Nanobody design against a TRCF domain-containing protein

Target, a TRCF domain-containing protein from Enterobacteriaceae: PALIPEDYLPDVHARLILYKRIANAPDEEGLRELQVEMIDRFGLLPDPAKNLMRLTLLKLQAEKLGILKVDAGPQGGRIEFAADTQVDPLVG

Starting nanobody, numbered sequentially like the target: QVQLVESGGGLVQAEGSLRLSCLVSGDIFRDAFLGWYRQAPGKQREFVARILSSGKTKYADSVRGRFTISKDNSKKTLYLQMGSLQPEDTAVYYCRLILDDQYWGQGTQVTVSS

This is the structural model for those sequences.
């Protein structure tokens, strides 16, 4: 399971705010800073919350790789991606 | 297993310098949150400095301009270069690593004599 357990943070409103902040974290560094804040305020993350952070990190890494493919194309046109191209970013 | 081992603490005269090191065992160093904290007798542990995976740094106001945090990914070592040391910098200094879990070192004592 990947969630913020009720016994870690009983306040439903606070959990929903944290879910939104985690989902909206702009990058890996932002997610780490949020993790630090949670630990300082609420204590060590239980396993389900650690899993949520891991999944979010993987999502951010996948998005970064996708963005890199698109950006790599300005020289190569629309089909030029860093990995398979000679090709381009089109914009993303 | 992740272990953090601090070194470099000791007794130093005011206005002196020390360099603290924190060696991290394990493969998690490169992407982790890494920071230094300190705790003086009778006070709560306080933030000193942190460095992000990008190399971006942040410092407590009390140490800005005097301390420099850095890291060496190949040696898996976090550093704190402390200059212009004053007696109020006396504390146990801890390195902190956060990735999936939080890890603290056991601390290294820094004592600044006048």
């Amino acid at each position: 399971p990947a969630l913020i357990p009720e016994d870690y943070l009983p306040d439903v409103h606070a959990r929903l705010i944290l879910y939104k902040r985690i989902a909206n974290a702009p990058d890996e560094e932002g997610l780490r800073e949020l993790q630090v804040e949670m630990i300082d305020r609420f204590g060590l993350l239980p396993d389900p919350a650690k899993n949520l952070m891991r999944l979010t990190l993987l999502k951010l890494q996948a998005e970064k790789l996708g963005i890199l493919k698109v950006d790599a194309g300005p020289q190569g046109g629309r089909i030029e991606f860093a990995a398979d191209t000679q090709v381009d970013p089109l914009v993303g | 297993q992740v272990q953090l081992v601090e070194s470099g603490g000791g007794l130093v005269q005011a206005e002196g310098s020390l360099r603290l090191s924190c060696l991290v065992s394990g493969d998690i160093f490169r992407d982790a949150f890494l920071g230094w904290y300190r705790q003086a007798p009778g006070k709560q542990r306080e933030f000193v400095a942190r460095i992000l995976s990008s190399g971006k740094t942040k410092y407590a106001d009390s140490v800005r301009g005097r301390f420099t945090i850095s890291k060496d990914n190949s040696k898996k070592t976090l550093y704190l270069q402390m200059g212009s040391l004053q007696p109020e910098d006396t504390a146990v200094y801890y390195c902190r690593l956060i990735l999936d879990d939080q890890y603290w070192g056991q601390g290294t004592q820094v004592t600044v004599s006048s």

All structures and binding outcomes here come from a model, not from measurement.

1. How does the nanobody fare with tryptophan in place of Arg96 and isoleucine in place of Gln102, both in CDR3? Prediction: It ranks far lower than the start. Arg96 formed a salt bridge with target Asp40, and Gln102 lay against target Leu44. The variant cannot be placed reliably, perhaps because tryptophan offers the aspartate no positive charge.

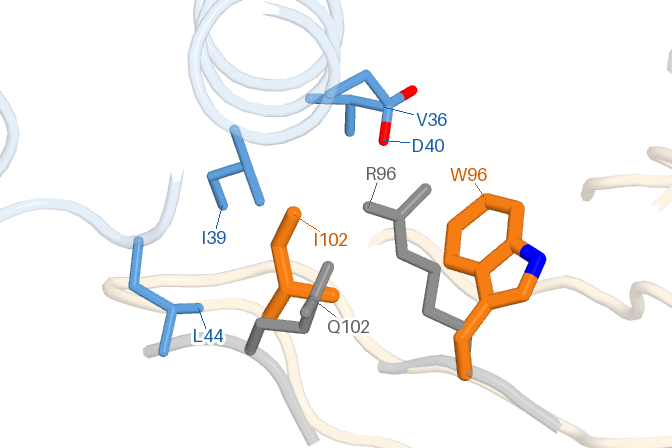
Trp96 and Ile102, overlaid on the earlier pose near target Asp40 and Leu44, with old side chains gray, new ones orange and target residues blue. Only one of the repeated predictions is pictured each time, with dashes for its possible hydrogen bonds; the text follows the consensus of the predictions, so the two can differ.

2. What about valine in place of Ile98, glycine in place of Leu99 and histidine in place of Gln102? Prediction: This is a poorer predicted binder. Ile98 rested on target Val36 and Ile39, and Leu99 made backbone hydrogen bonds to target Arg32 and Gln35. Trimming both may loosen CDR3, but the new pose is too uncertain to tell.

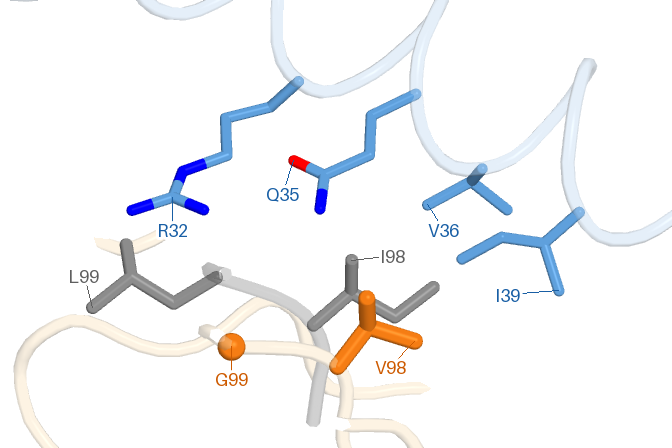
Val98 and Gly99 with target Arg32, Gln35, Val36 and Ile39.

3. What follows from isoleucine in place of CDR2's Leu52 and tyrosine in place of Arg96? Prediction: The design ranks lower. Leu52 leaned on target Glu29, and isoleucine is similarly hydrophobic. With no dependable pose, the likelier cause is that neutral tyrosine cannot form the salt bridge with target Asp40.

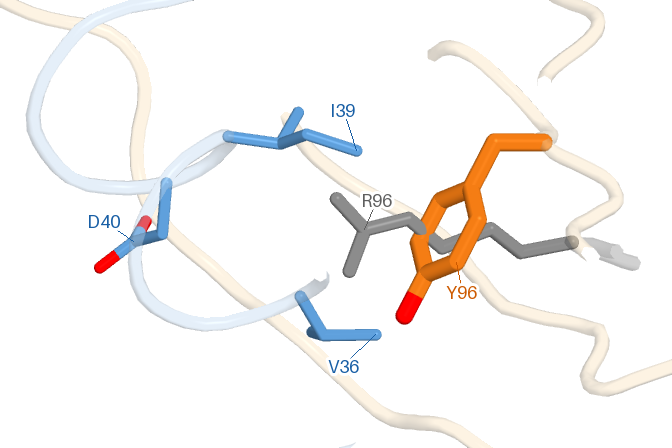
Tyr96 with target Val36, Ile39 and Asp40.

4. How do arginine in place of Ser53 (CDR2) and threonine in place of Asp101 (CDR3) fare? Prediction: They give a much poorer predicted binder. Ser53 had no consistent partner, whereas Asp101 paired with target Lys50. Losing that charge may explain why the model cannot settle on a pose.

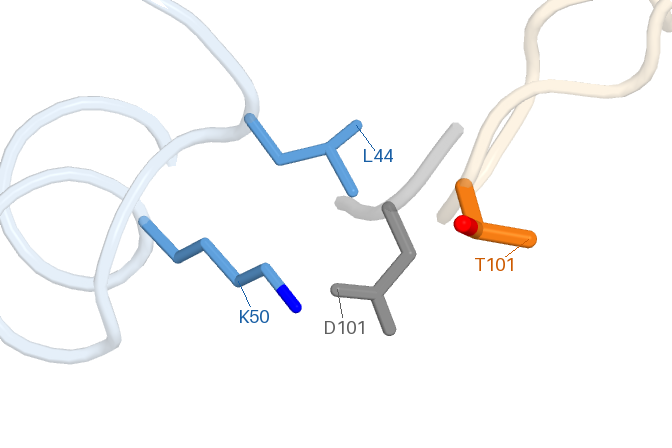
Thr101 with target Leu44 and Lys50.

5. What happens with serine in place of Arg96 and glutamine in place of Asp101? Prediction: The variant ranks lower. Both residues can hydrogen-bond, but neither carries the charge that matched target Asp40 or Lys50, a plausible reason its placement is uncertain.

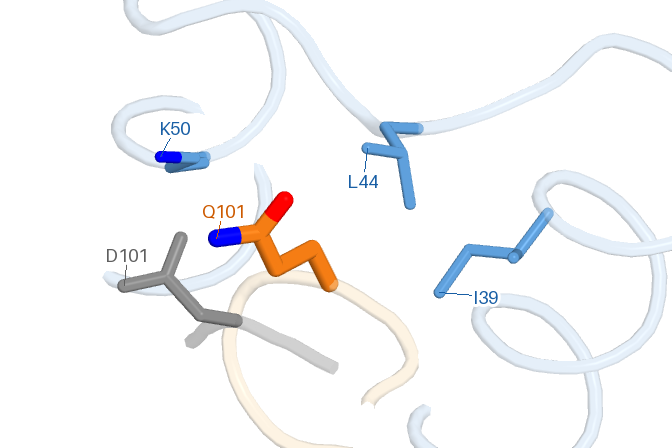
Gln101 with target Ile39, Leu44 and Lys50.

6. What about isoleucine in place of Leu52, leucine in place of Ser53 and serine in place of Arg96? Prediction: The result is a poorer predicted binder. No clear pose emerges. The partner of target Asp40 is gone again, and an extra hydrophobic side chain may also suit the acidic patch near CDR2 badly.

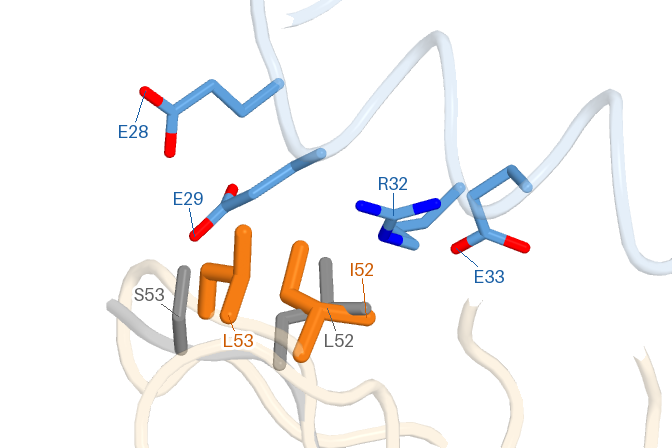
Ile52 and Leu53, overlaid on the earlier pose near target Glu28, Glu29 and Glu33.

7. How does tyrosine in place of CDR1's Phe33 fare alongside isoleucine in place of Leu52? Prediction: The pair ranks higher and becomes the best design so far. Tyr33 keeps the ring's contact with target Val36, though not with Arg32, and Ile52 still meets target Glu29. Ser53 gains a hydrogen bond to target Glu28, while Leu99 loses its backbone bond to target Arg32. Tyrosine's hydroxyl may suit these polar surroundings, but neither edit is tested alone.

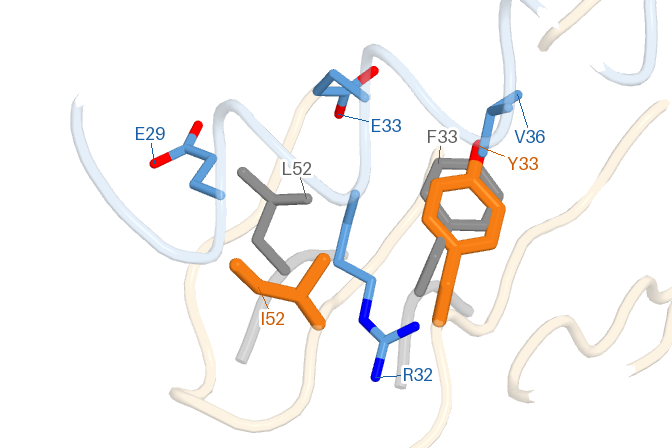
Tyr33 and Ile52 with target Glu29, Arg32, Glu33 and Val36.

8. What follows from glycine in place of Leu99 and glutamate in place of Asp100, in CDR3? Prediction: This ranks lower than the round 7 design. Glu100 preserves the salt bridge with target Arg54, and the backbone bond at binder position 99 moves from target Gln35 to Arg32. Ser53 loses its bond to target Glu28, which may contribute.

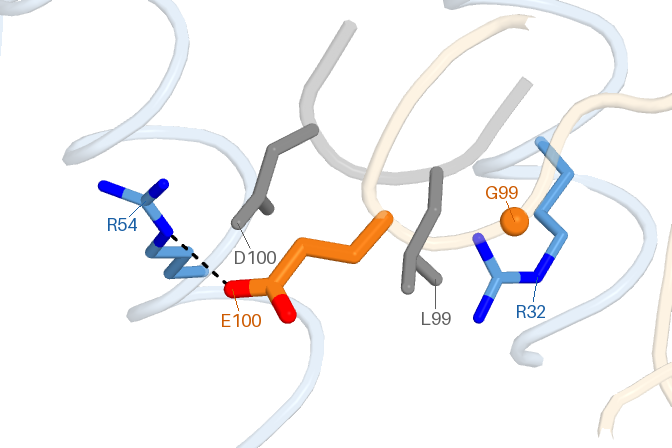
Gly99 and Glu100 with target Arg32 and Arg54.

9. What about asparagine in place of Tyr33, histidine in place of Ser53, and tyrosine in place of both Lys58 (CDR2) and Asp101? Prediction: The design ranks far lower. Lys58 only grazed target Glu33, but the other replaced residues engaged target Val36, Glu28 and Lys50. Without a trustworthy pose, the blame cannot be divided.

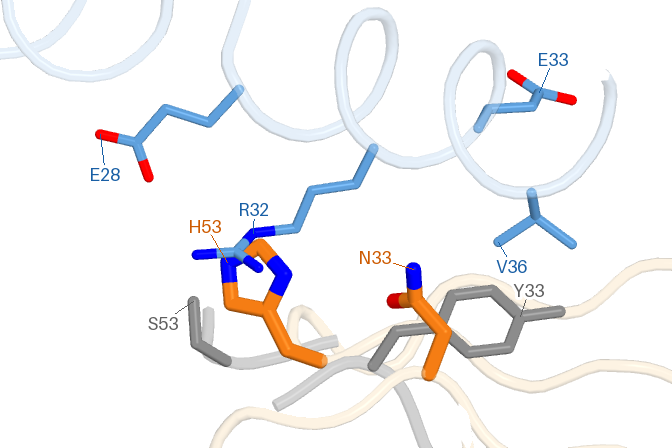
Asn33 and His53 with target Glu28, Arg32, Glu33 and Val36.

10. How do valine in place of Ile52 and tyrosine in place of Arg96 fare? Prediction: They make a much poorer predicted binder. Its position is unresolved. Valine offers target Glu29 less surface, but the missing charge opposite target Asp40 probably matters more.

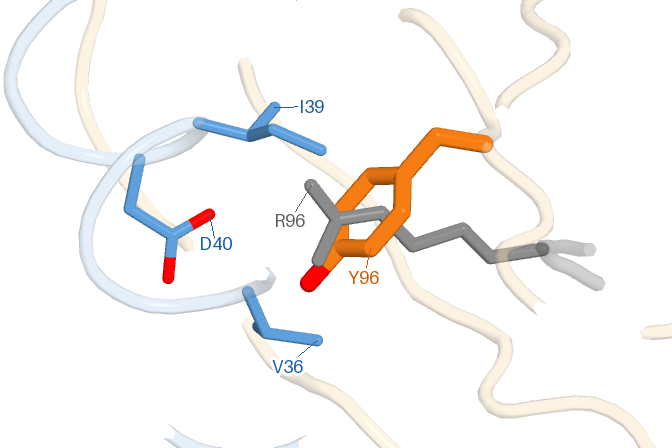
Tyr96 with target Val36, Ile39 and Asp40.

11. What happens with asparagine in place of Tyr33 and tyrosine in place of Arg96? Prediction: The variant ranks far lower. It has no convincing pose, plausibly because it gives up both the ring against target Val36 and the salt bridge with target Asp40.

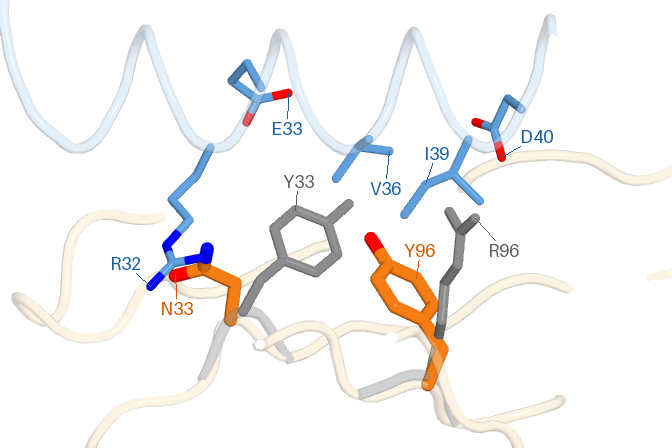
Asn33 and Tyr96, overlaid on the earlier pose near target Val36 and Asp40.

12. What about phenylalanine in place of Tyr33, glutamate in place of Asp100 and asparagine in place of Asp101? Prediction: This is a far poorer predicted binder. The pose is uncertain. The first two edits keep a ring for target Val36 and an acid for target Arg54, so suspicion falls on asparagine, shaped like aspartate but with no charge for target Lys50.

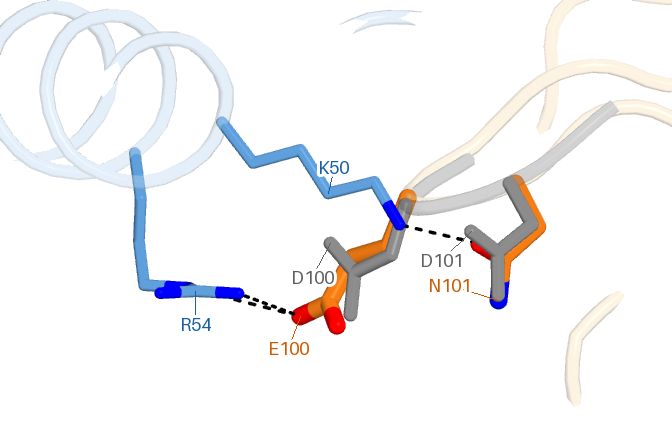
Glu100 and Asn101 with target Lys50 and Arg54.

13. What follows from glycine in place of Asp31 (CDR1), leucine in place of Ile52, valine in place of Ile98 and glutamate in place of Asp100? Prediction: The design ranks far higher and is now the best design so far. Gly31, like the aspartate, only brushes target Arg32. Leu52 reaches target Glu33 as well as Glu29, while Val98 keeps target Val36 but releases Gln35 and Ile39. Glu100 retains target Arg54 and adds a backbone bond to Gln35. Ser53 switches from target Glu28 to Glu29, which gains a bond from binder Ser54 and loses a salt bridge with binder Arg50. A better seated CDR2 may help, though no single edit can be credited.

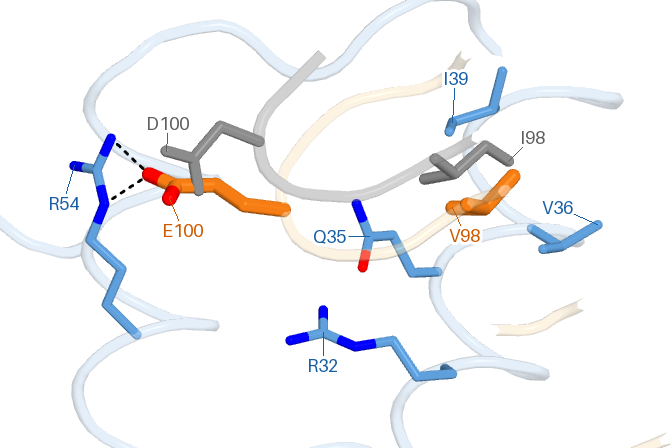
Val98 and Glu100 with target Gln35, Val36, Ile39 and Arg54.

14. How do leucine in place of Tyr33 and lysine in place of Arg96 fare? Prediction: They rank far lower than the round 13 design. The model finds no firm placement. Although lysine stays positive, target Asp40 may need arginine's reach and forked tip, or target Val36 may need a flat ring.

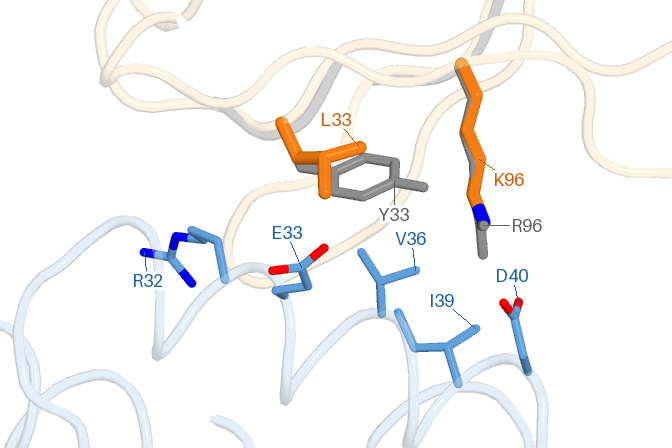
Leu33 and Lys96, overlaid on the earlier pose near target Val36 and Asp40.

15. What about phenylalanine in place of both Tyr33 and Gln102, asparagine in place of Ser54 (CDR2) and glycine in place of Leu99? Prediction: The outcome is a much poorer predicted binder. The replaced residues met target Val36, Leu44, Glu29, Arg32 and Gln35. Disturbing Ser54's hydrogen bonds to Glu29 could matter, but the doubtful pose leaves the cause open.

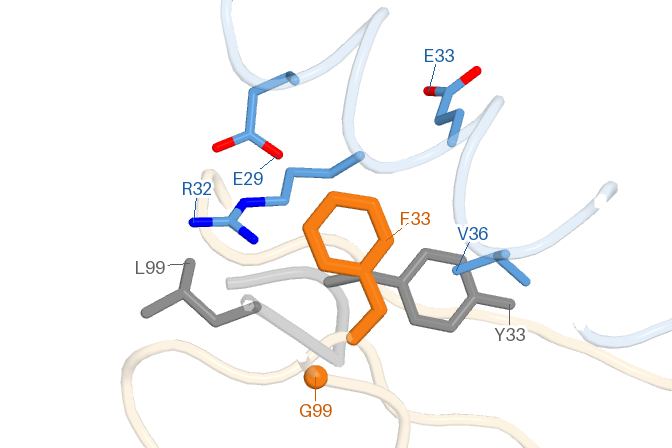
Phe33 and Gly99 with target Glu29, Arg32, Glu33 and Val36.

16. What happens with aspartate in place of Tyr33 and, in CDR2, serine in place of Arg50 and arginine in place of Lys56? Prediction: The design ranks far lower. Arg50 and Lys56 paired with target Glu33 and Glu29, respectively. No reliable pose remains, perhaps because an acid replaces the ring on target Val36, close to those glutamates.

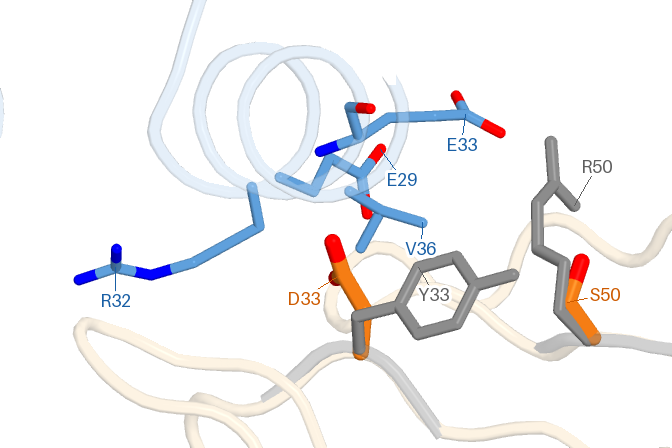
Asp33 and Ser50, overlaid on the earlier pose near target Glu29, Glu33 and Val36.

17. What follows from alanine in place of Ile28 (CDR1), histidine in place of Arg50 and glycine in place of Leu99? Prediction: This better predicted binder becomes the best design so far. Binder position 28 has no lasting contact either way. His50 only skims target Glu33, giving up the salt bridge, and Ser53 loses its backbone bond to target Glu29. Gly99 keeps the backbone bonds to target Arg32 and Gln35, without leucine's packing against Arg32. These contacts do not explain the gain.

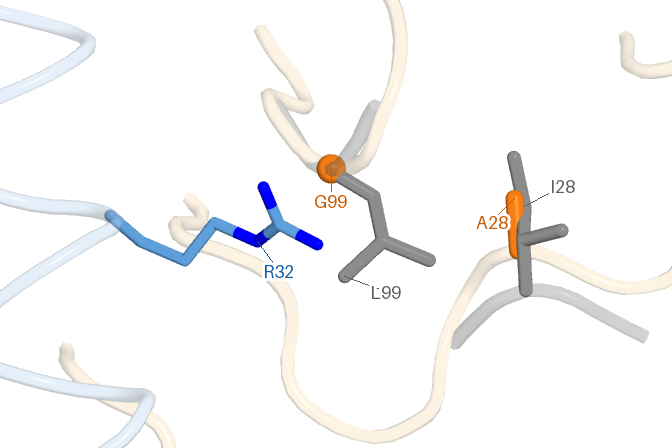
Ala28 and Gly99 with target Arg32.

18. How do asparagine in place of Gly31, glutamine in place of Tyr33 and leucine in place of Gly99 fare? Prediction: They rank far lower than the round 17 design. Asn31 loses faint contacts with target Glu28 and Arg32, and Val98 leaves target Gln35. Leu99 keeps the backbone bonds. Gln33 still touches target Val36, but may cover it less well than a ring.

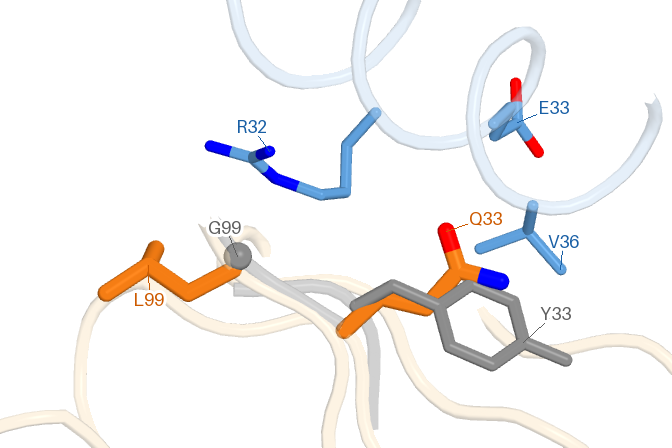
Gln33 and Leu99 with target Arg32, Glu33 and Val36.

The best design overall comes from round 17 and ranks far higher than the start, with a confidently modelled interface. It carries Ala28, Gly31, Tyr33, His50, Val98, Gly99 and Glu100.

Final nanobody: QVQLVESGGGLVQAEGSLRLSCLVSGDAFRGAYLGWYRQAPGKQREFVAHILSSGKTKYADSVRGRFTISKDNSKKTLYLQMGSLQPEDTAVYYCRLVGEDQYWGQGTQVTVSS

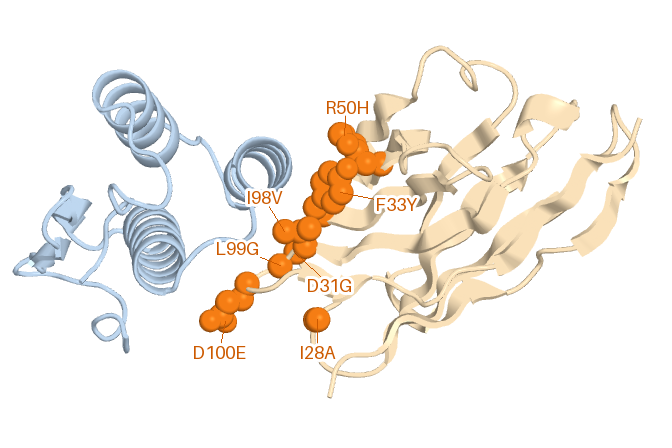
The final complex, target pale blue and binder pale orange, with side chains that differ from the start as orange spheres.

The predictions favor matched charges in CDR3: Arg96 for target Asp40, Asp101 for target Lys50, and an acid at binder position 100 for target Arg54. They favor Tyr33 and Val98 against target Val36, Gln102 against target Ile39 and Leu44, and Leu52, Ser53, Ser54 and Lys56 around target Glu29. Binder position 99 bonds to target Arg32 and Gln35 through its backbone, and glycine there appears in both higher and lower ranking variants. The salt bridge to target Glu33 seems dispensable. The predictions argue against replacing Arg96, neutralizing Asp101 or removing the aromatic ring at binder position 33, although each was only tried alongside other edits.